The target is the bacterial plasmid maintenance system killer protein: MIKNIVGKITKDIAGKGTSKKFPKKLNDRAIFILMALSDVNDFKDLKKICEPPSLKIHKLKGSMKDYWSITIQKPWCIIFKYHRGDFIDVEIGDYHD

The starting nanobody, numbered sequentially along its chain, is: QVQLVESGGGLVQAGGSLRLSCAASGIIFSIYPMGWYRQAPGKERELVAGISSSGGARYYADSVKGRFTISRDNAKNTVYLQMNSLKPEDTAVYYCAALRLRRYLIDYWGQGTQVTVSS

The predicted pose of the binder on its target:
């Protein structure tokens, strides 16, 4: 379950389906990944959905080591923390690691 | 062969309602998230509503929130769009689409059904 979303891009996409700071061609993929996060009950089920060839899920390093990342299309990702079935601080962004 | 066949379009007065249906064949429907898109003349095709493969999660564009409802019946391989309080701005060709999160976004498109809302 998505507990909360963070940032203007994420709020714009979830609400309007588009954002000035996000490529329009990726809008729908981002929307459907957010829906997948809302639909899964277990993190292992999310990993099954994200297996090759297109969606990659991995843990971030360094200052963002508490975050996971799902690739929309490089460099764009959806990042989040995971706790007991909840996705926390879900955000669309351009994150390096 | 995969087919997505839309139906339920037509001419309706402003404030009226229509229900669109999209029957799918040739795919394992229950694993596909589904979307309704629309394209008005001279405009880009836009996502209007989306529904997860289980039906547990739904998306609506701001322009249709509170007026449109997406639903699915996986036993009938069918996705629906209930359109209420229709406005002339809703006039468009409406397309059903089957999506795949694990690969590319849209695998299959329907042929479209015309919705025309007169004032």
């Amino acid at each position: 379950m998505i507990k909360n979303i963070v940032g203007k891009i994420t709020k714009d996409i979830a609400g309007k389906g588009t954002s000035k700071k996000f490529p329009k061609k990726l809008n729908d993929r981002a929307i459907f990944i957010l829906m997948a996060l809302s639909d899964v009950n277990d993190f292992k089920d999310l990993k099954k959905i994200c297996e090759p060839p297109s969606l990659k899920i991995h843990k971030l390093k360094g200052s963002m080591k508490d975050y996971w990342s799902i690739t929309i299309q490089k460099p764009w990702c959806i990042i989040f923390k995971y706790h007991r079935g909840d996705f926390i601080d879900v955000e669309i962004g351009d994150y390096h690691d | 062969q995969v087919q997505l066949v839309e139906s339920g379009g037509g001419l309706v007065q402003a404030g009226g309602s229509l229900r669109l249906s999209c029957a799918a064949s040739g795919i394992i429907f229950s694993i596909y998230p589904m979307g309704w898109y629309r394209q008005a003349p001279g405009k880009e095709r836009e996502l209007v509503a989306g529904i997860s493969s289980s039906g547990g999660a739904r998306y609506y564009a701001d322009s249709v929130k509170g007026r449109f409802t997406i639903s699915r019946d996986n036993a009938k391989n069918t996705v629906y769009l209930q359109m209420n309080s229709l406005k002339p701005e809703d006039t468009a060709v409406y397309y059903c689409a089957a999506l795949r999160l694990r690969r590319y976004l849209i695998d299959y498109w329907g042929q479209g059904t015309q919705v025309t809302v007169s004032s």

All structures and changes in binding described here are predictions from computation, not experimental observations.

## Round 1: CDR2

With I51F, S52N and A57H, predicted binding is much weaker. The binder's Ser52 originally hydrogen-bonds to target Asp39, while its Ala57 rests against target Met35. The variant has no reliable pose, so crowding by the larger side chains is only a possible explanation.

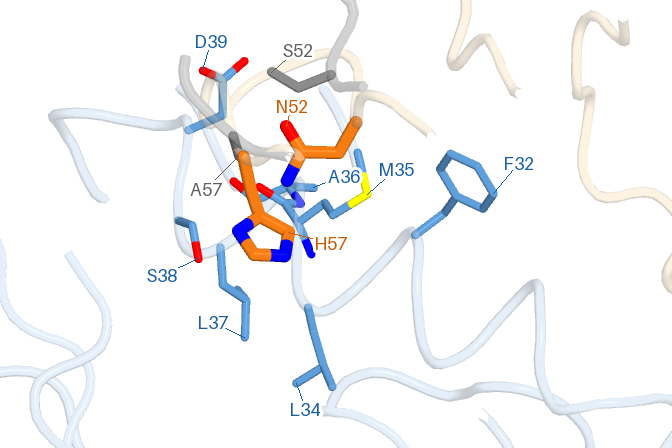
A57H and S52N laid onto the earlier pose near target Met35 and Asp39, with old side chains gray, new ones orange and target residues blue. These views use one predicted model apiece and draw its polar contacts as dashes; the text counts only contacts that most of the models share.

## Round 2: Positions 53 and 57

S53K and A57G improve predicted binding and give a new baseline. Where serine only grazed target Asp39, Lys53 hydrogen-bonds to it through the backbone. Gly57 gives up alanine's close contact with target Met35. The loop may fit more comfortably without that methyl group, but either substitution could be responsible.

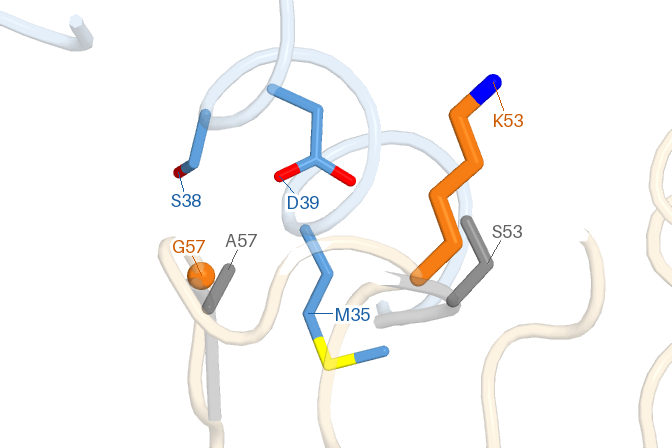
A57G and S53K beside target Met35, Ser38 and Asp39.

## Round 3: CDR2 and CDR3

The modelled interface deteriorates sharply with G55L, L99Y and R103K. In the baseline, binder Gly55 lies near target Asp39, Leu99 presses on target Phe32, and Arg103 forms a backbone hydrogen bond with target Arg29. Added bulk at 55 or 99 may interfere, though the variant's placement is too uncertain to tell.

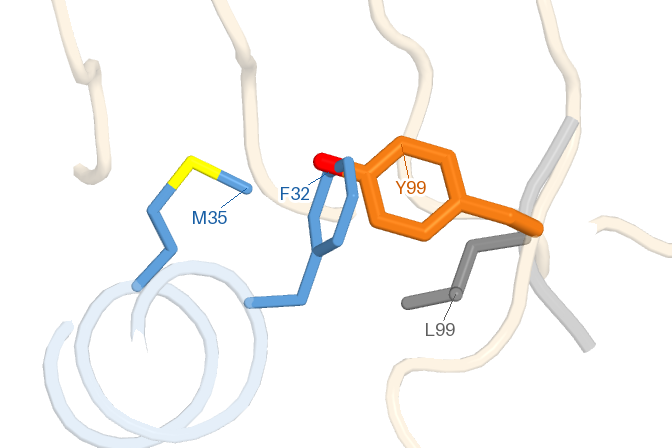
L99Y laid onto the earlier pose near target Phe32 and Met35.

## Round 4: Positions 51, 56 and 58

I51S, G56H and R58L leave predicted binding essentially unchanged, and the baseline stays. Binder positions 51 and 58 only brush target Met35 before and after, and His56 merely skims target Ser38 and Asp39. No firm contact is made or lost at these positions.

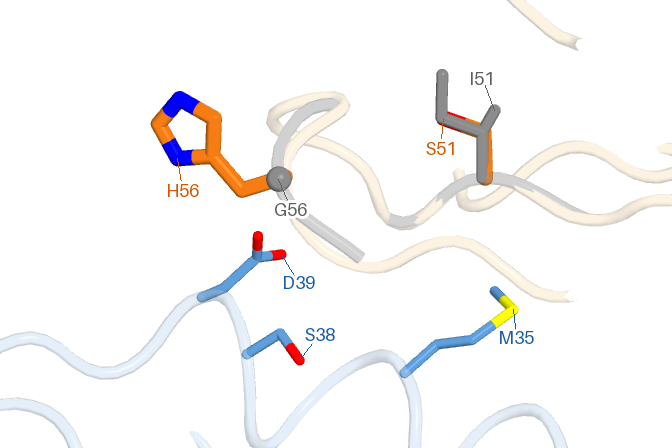
G56H and I51S near target Met35, Ser38 and Asp39.

## Round 5: Positions 56, 59 and 102

The variant carrying G56R, Y59W and R102G outperforms the baseline in silico and replaces it. Binder Arg56 reaches where glycine could not, hydrogen-bonding to target Asn41 and the Ser38 backbone. Trp59 trades tyrosine's hydrogen bond to the target's Gly17 backbone for bonding to the Ile13 and Ala14 backbone, and its broader ring covers Ala14 as well as Gly17, Ile31 and Met35.

In CDR3, Gly102 gives up arginine's contact with target Glu51 and Pro52 but makes a backbone hydrogen bond with target Ser54. Any of these substitutions could contribute.

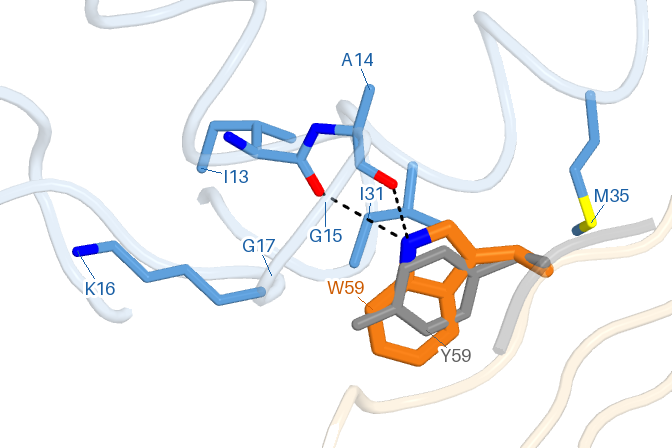
Y59W among target Ile13, Ala14, Gly17, Ile31 and Met35.

## Round 6: All three CDRs

G35R, R56A and G102E greatly reduce predicted binding. Alanine cannot reproduce binder Arg56's side-chain hydrogen bonds, and long, charged residues replace glycines close to target Phe32 and target Ser54. With no dependable model of the complex, these suspects cannot be separated.

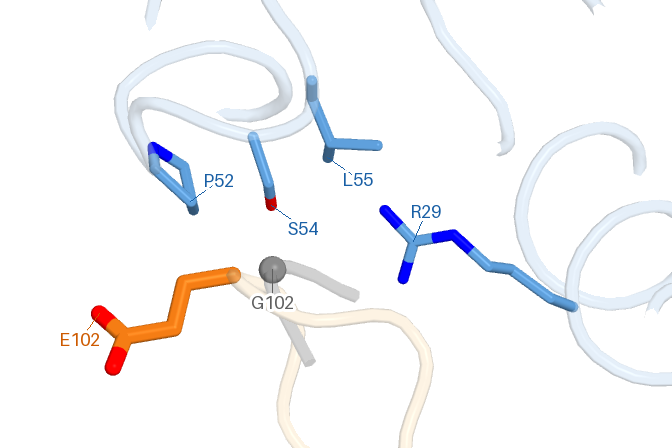
G102E laid onto the earlier pose near target Arg29, Pro52, Ser54 and Leu55.

## Round 7: Positions 50 and 104

Predicted binding is weaker with G50V and Y104D. Binder Val50 meets target Phe32 and Met35 more closely than glycine did, but Asp104 loses tyrosine's contact and backbone-directed hydrogen bond with target Lys25. Losing the aromatic residue may outweigh the new contact, or valine may itself crowd the helix.

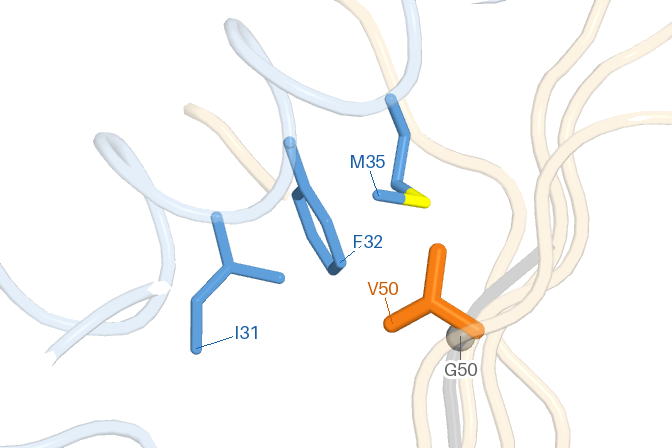
G50V facing target Ile31, Phe32 and Met35.

## Round 8: Positions 52, 56 and 59

Together, S52N, R56N and W59R underperform heavily in silico. They replace the binder's hydrogen-bonding partners for target Asp39 and Asn41, and put a charge in place of the ring covering target Ile31 and Met35. Disturbing so much of CDR2 could explain why no trustworthy pose emerges.

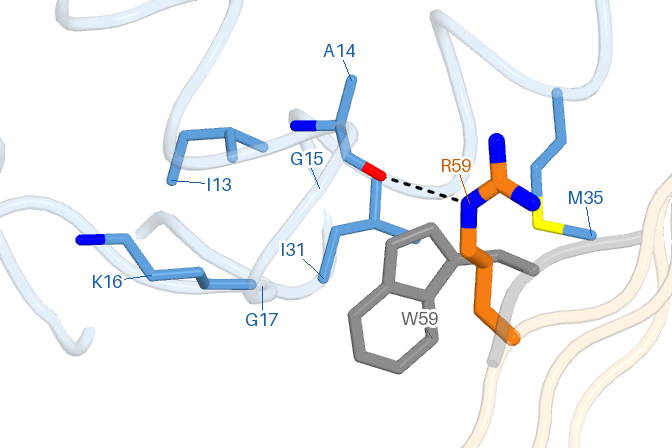
W59R near target Ala14, Gly17, Ile31 and Met35.

## Round 9: Positions 51 and 101

I51P and L101I make predicted binding far weaker. Binder Ile51 has little target contact, but proline could distort its strand. Isoleucine, branching nearer the backbone, might not match Leu101's fit against target Phe32 and Ile33. The uncertain pose confirms neither idea.

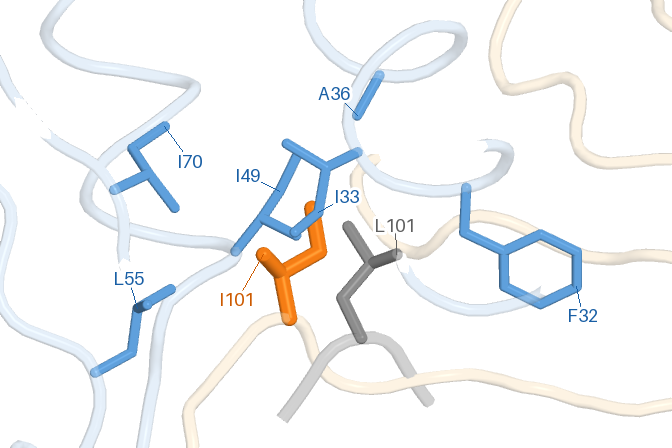
L101I near target Phe32, Ile33, Ile49 and Leu55.

## Round 10: Position 101

The modelled interface improves with L101F, which joins the baseline. Binder Phe101 keeps leucine's contacts with target Phe32 and Ile33 and extends to Leu55, although a backbone hydrogen bond with target Arg29 is no longer seen at this position. The flat ring probably covers this hydrophobic patch more fully.

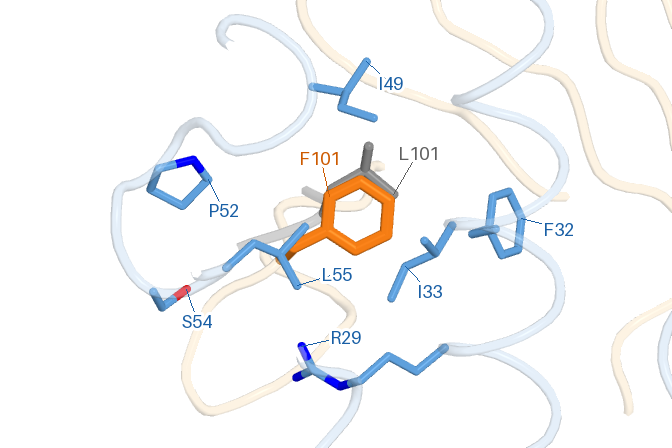
L101F beside target Phe32, Ile33 and Leu55.

## Round 11: Positions 57, 101 and 103

Predicted binding falls steeply with G57H, F101W and R103T. Binder His57 gains a hydrogen bond to the target's Ser38 backbone, but Trp101 leaves phenylalanine's patch for target Ile49, and Thr103 loses the backbone hydrogen bond with target Arg29. CDR3 appears displaced, perhaps because tryptophan is too large, though the other substitutions may share the blame.

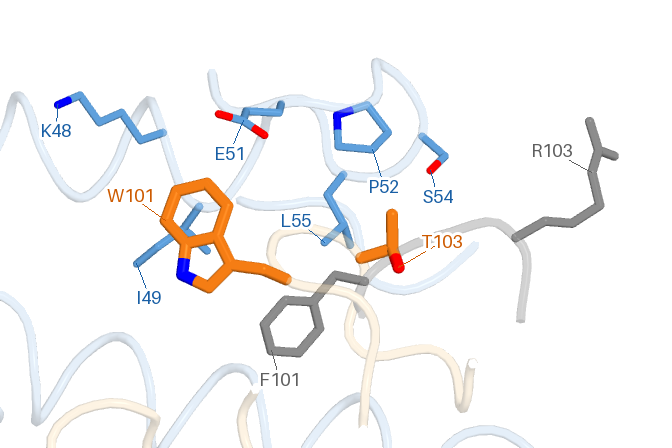
F101W and R103T near target Ile49, Pro52 and Leu55, with the old binder laid onto the new pose.

## Round 12: Position 58

R58T leaves predicted binding about the same and is not retained. Like arginine, binder Thr58 makes only glancing contact with target Met35. Leucine was also tolerated in round 4, suggesting that this side chain matters little to recognition.

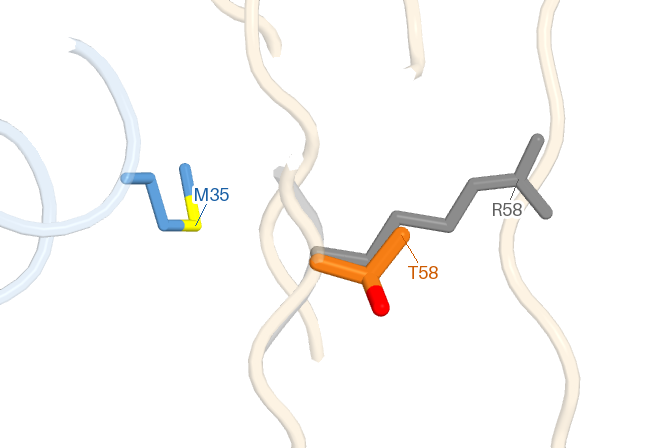
R58T near target Met35.

## Round 13: Positions 57 and 105

With G57A and L105T, the modelled interface deteriorates severely. Binder Ala57 again presses on target Met35, while Thr105 lacks leucine's hold on target Asp28 and Arg29. Elsewhere, binder Arg56 gains a salt bridge to target Asp39 and Phe101 loses target Leu55. The new charge pair evidently does not rescue the design.

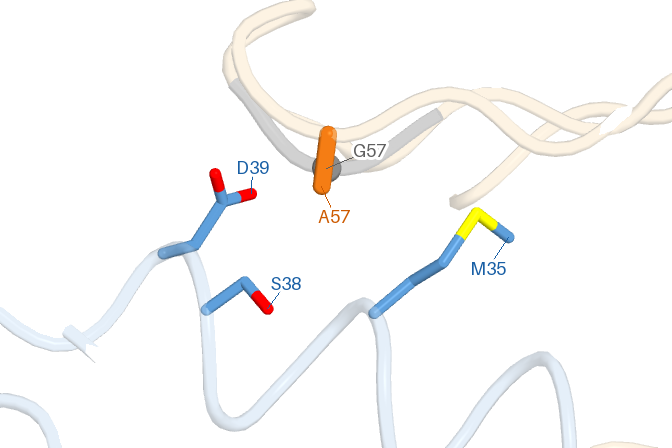
G57A beside target Met35, Ser38 and Asp39.

## Round 14: Ile51 and Phe101

I51F with F101M underperforms the baseline in silico. Binder position 51 remains marginal to the interface, whereas Met101 makes no lasting contact in place of the ring on target Phe32, Ile33 and Leu55. Flexible methionine may anchor CDR3 less well, although an internal effect of Phe51 cannot be excluded.

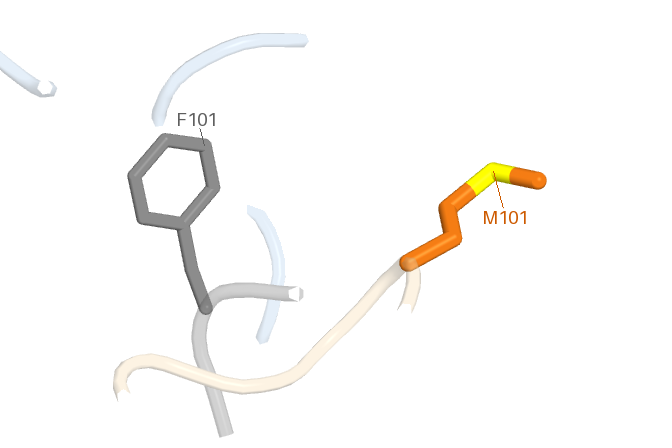
F101M with the old binder laid onto the new pose and no target residue near enough to draw.

## Round 15: CDR1

G35Y reduces predicted binding. Binder Tyr35 leans on target Phe32, which glycine hardly reached, but binder Pro33 and Leu47 lose that same ring, and Trp59 loses target Met35. Glycine probably leaves room for Phe32, so filling the space costs more contact than it supplies.

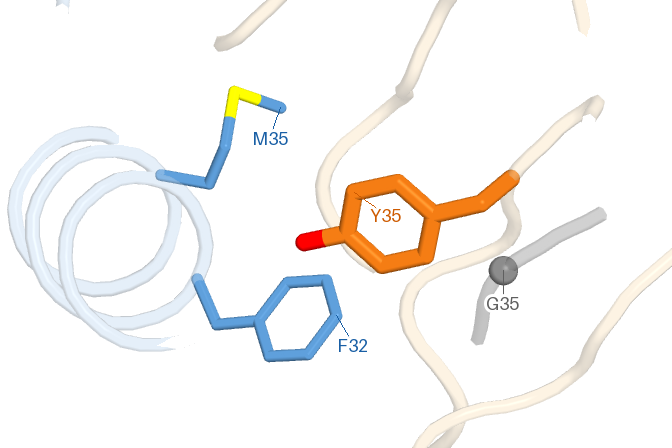
G35Y next to target Phe32 and Met35.

## Round 16: Positions 52, 59 and 105

S52T, W59Y and L105S give much weaker predicted binding. Binder Thr52 still hydrogen-bonds to target Asp39, but neighboring Lys53 and Ser54 lose their backbone bonds to it. Tyr59 lacks tryptophan's hydrogen bond to the target's Ala14 backbone, and Ser105 lets go of target Asp28 and Arg29. These losses may act together.

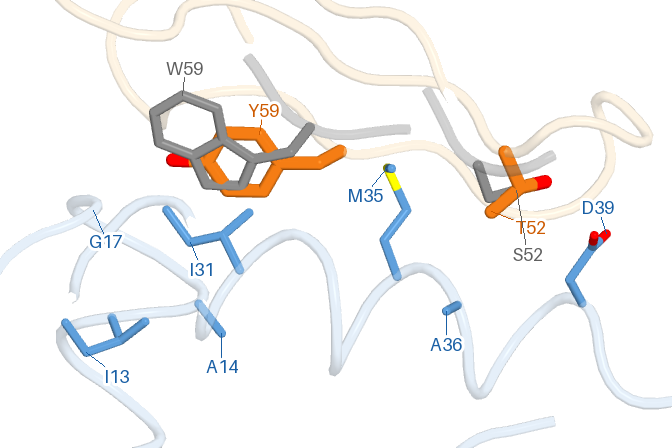
W59Y and S52T near target Ala14, Ile31, Met35 and Asp39.

## Round 17: Position 105

Predicted binding is effectively unchanged by L105T alone, so the baseline stands. The binder loses Leu105's contacts with target Asp28 and Arg29, while Phe101 shifts to target Ile49 and Arg103 meets target Pro52, perhaps compensating. This points to G57A, alone or in combination, as the problem in round 13.

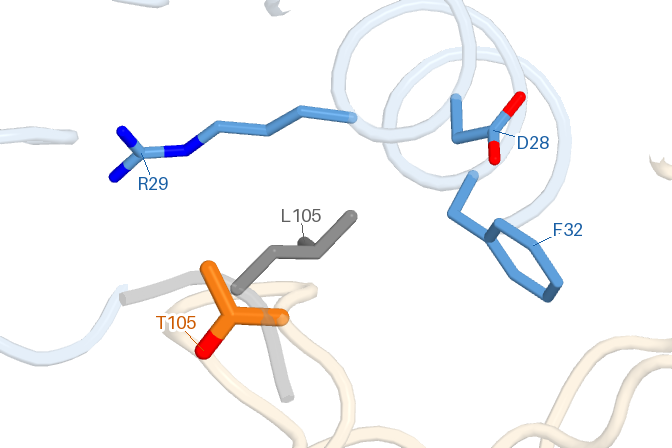
L105T near target Asp28, Arg29 and Phe32.

## Round 18: Positions 54, 99 and 105

Combining S54N, L99I and L105T makes predicted binding stronger, and all are carried forward. Binder Asn54 keeps the backbone hydrogen bond with target Asp39 and exchanges serine's side-chain bond for close packing, while Arg56 adds a backbone bond to that aspartate. Ile99 preserves contact with target Phe32, Thr105 only grazes target Arg29, and Phe101 moves toward target Ile49. Since L105T was neutral alone, the gain probably involves position 54, position 99 or both.

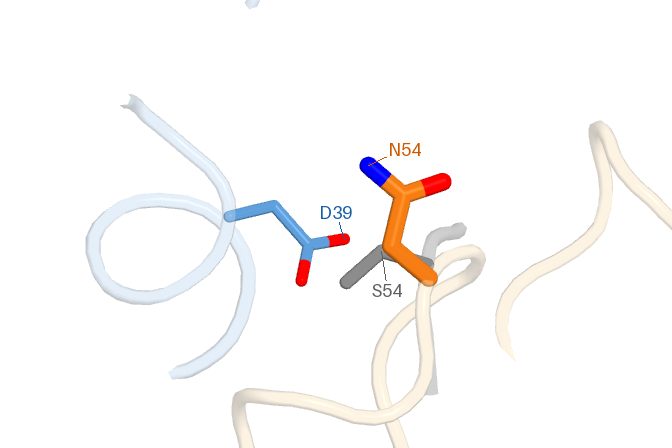
S54N beside target Asp39.

## Round 19: Position 104

The modelled interface deteriorates with Y104L. In this baseline, binder Tyr104 lies across target Arg29, Phe32, Ile33, Ala36 and Ile49 and hydrogen-bonds to the Ile49 backbone. Leucine keeps much of the nonpolar contact and reaches target Leu55 and Ile72, but loses Ala36, Ile49 and the hydrogen bond. The site seems to reward a ring with a polar tip.

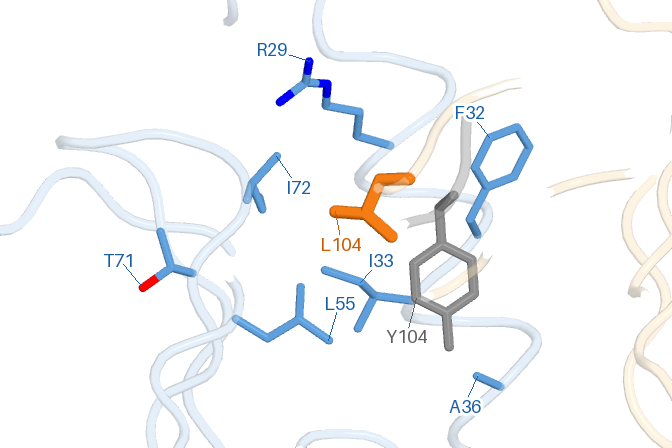
Y104L among target Arg29, Phe32, Ile33, Ala36, Leu55 and Ile72.

## The resulting design

The best design comes from round 18 and carries S53K, S54N, G56R, A57G, Y59W, L99I, L101F, R102G and L105T. Its interface is confidently modelled, and its predicted binding is far stronger than that of the starting nanobody.

Its sequence is: QVQLVESGGGLVQAGGSLRLSCAASGIIFSIYPMGWYRQAPGKERELVAGISKNGRGRWYADSVKGRFTISRDNAKNTVYLQMNSLKPEDTAVYYCAAIRFGRYTIDYWGQGTQVTVSS

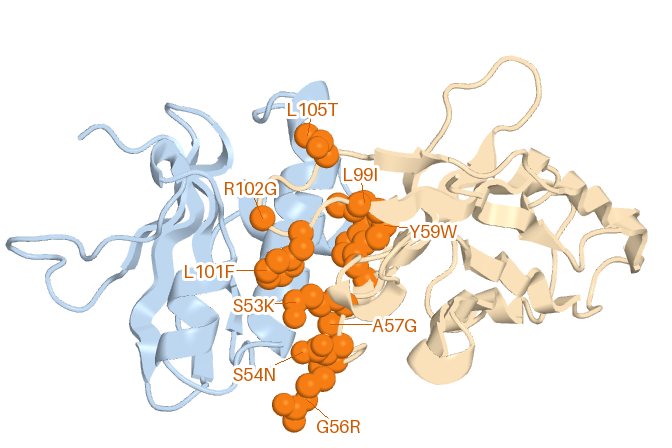
The final complex, with the target pale blue, the binder pale orange and side chains that differ from the start as orange spheres.

## What this target wants

The predictions favor a binder that wraps the target helix running from Asp28 to Asp39. Binder Pro33, Leu47 and an aliphatic residue at 99 surround target Phe32, while framework Tyr37 hydrogen-bonds to target Asp28. At the helix's other end, binder Ser52 and backbone groups of residues 53, 54 and 56 hold target Asp39, and the long, polar Arg56 reaches target Asn41.

Aromatic side chains cover the flanks. Binder Trp59 spans target Ile31 and Met35 and bonds to the backbone around Ala14. On the opposite side, the models prefer phenylalanine at binder position 101 and tyrosine at 104, around target Ile33 and Ile49. Binder positions 58 and 105 are more forgiving.

The predictions argue against filling the space left by binder Gly35 and probably Gly57, or removing the ring at 104. More tentatively, because these changes came with others, they discourage replacing binder Ser52 or Trp59 and putting proline at 51. Extra contact is not favored when it displaces the contacts already holding the helix.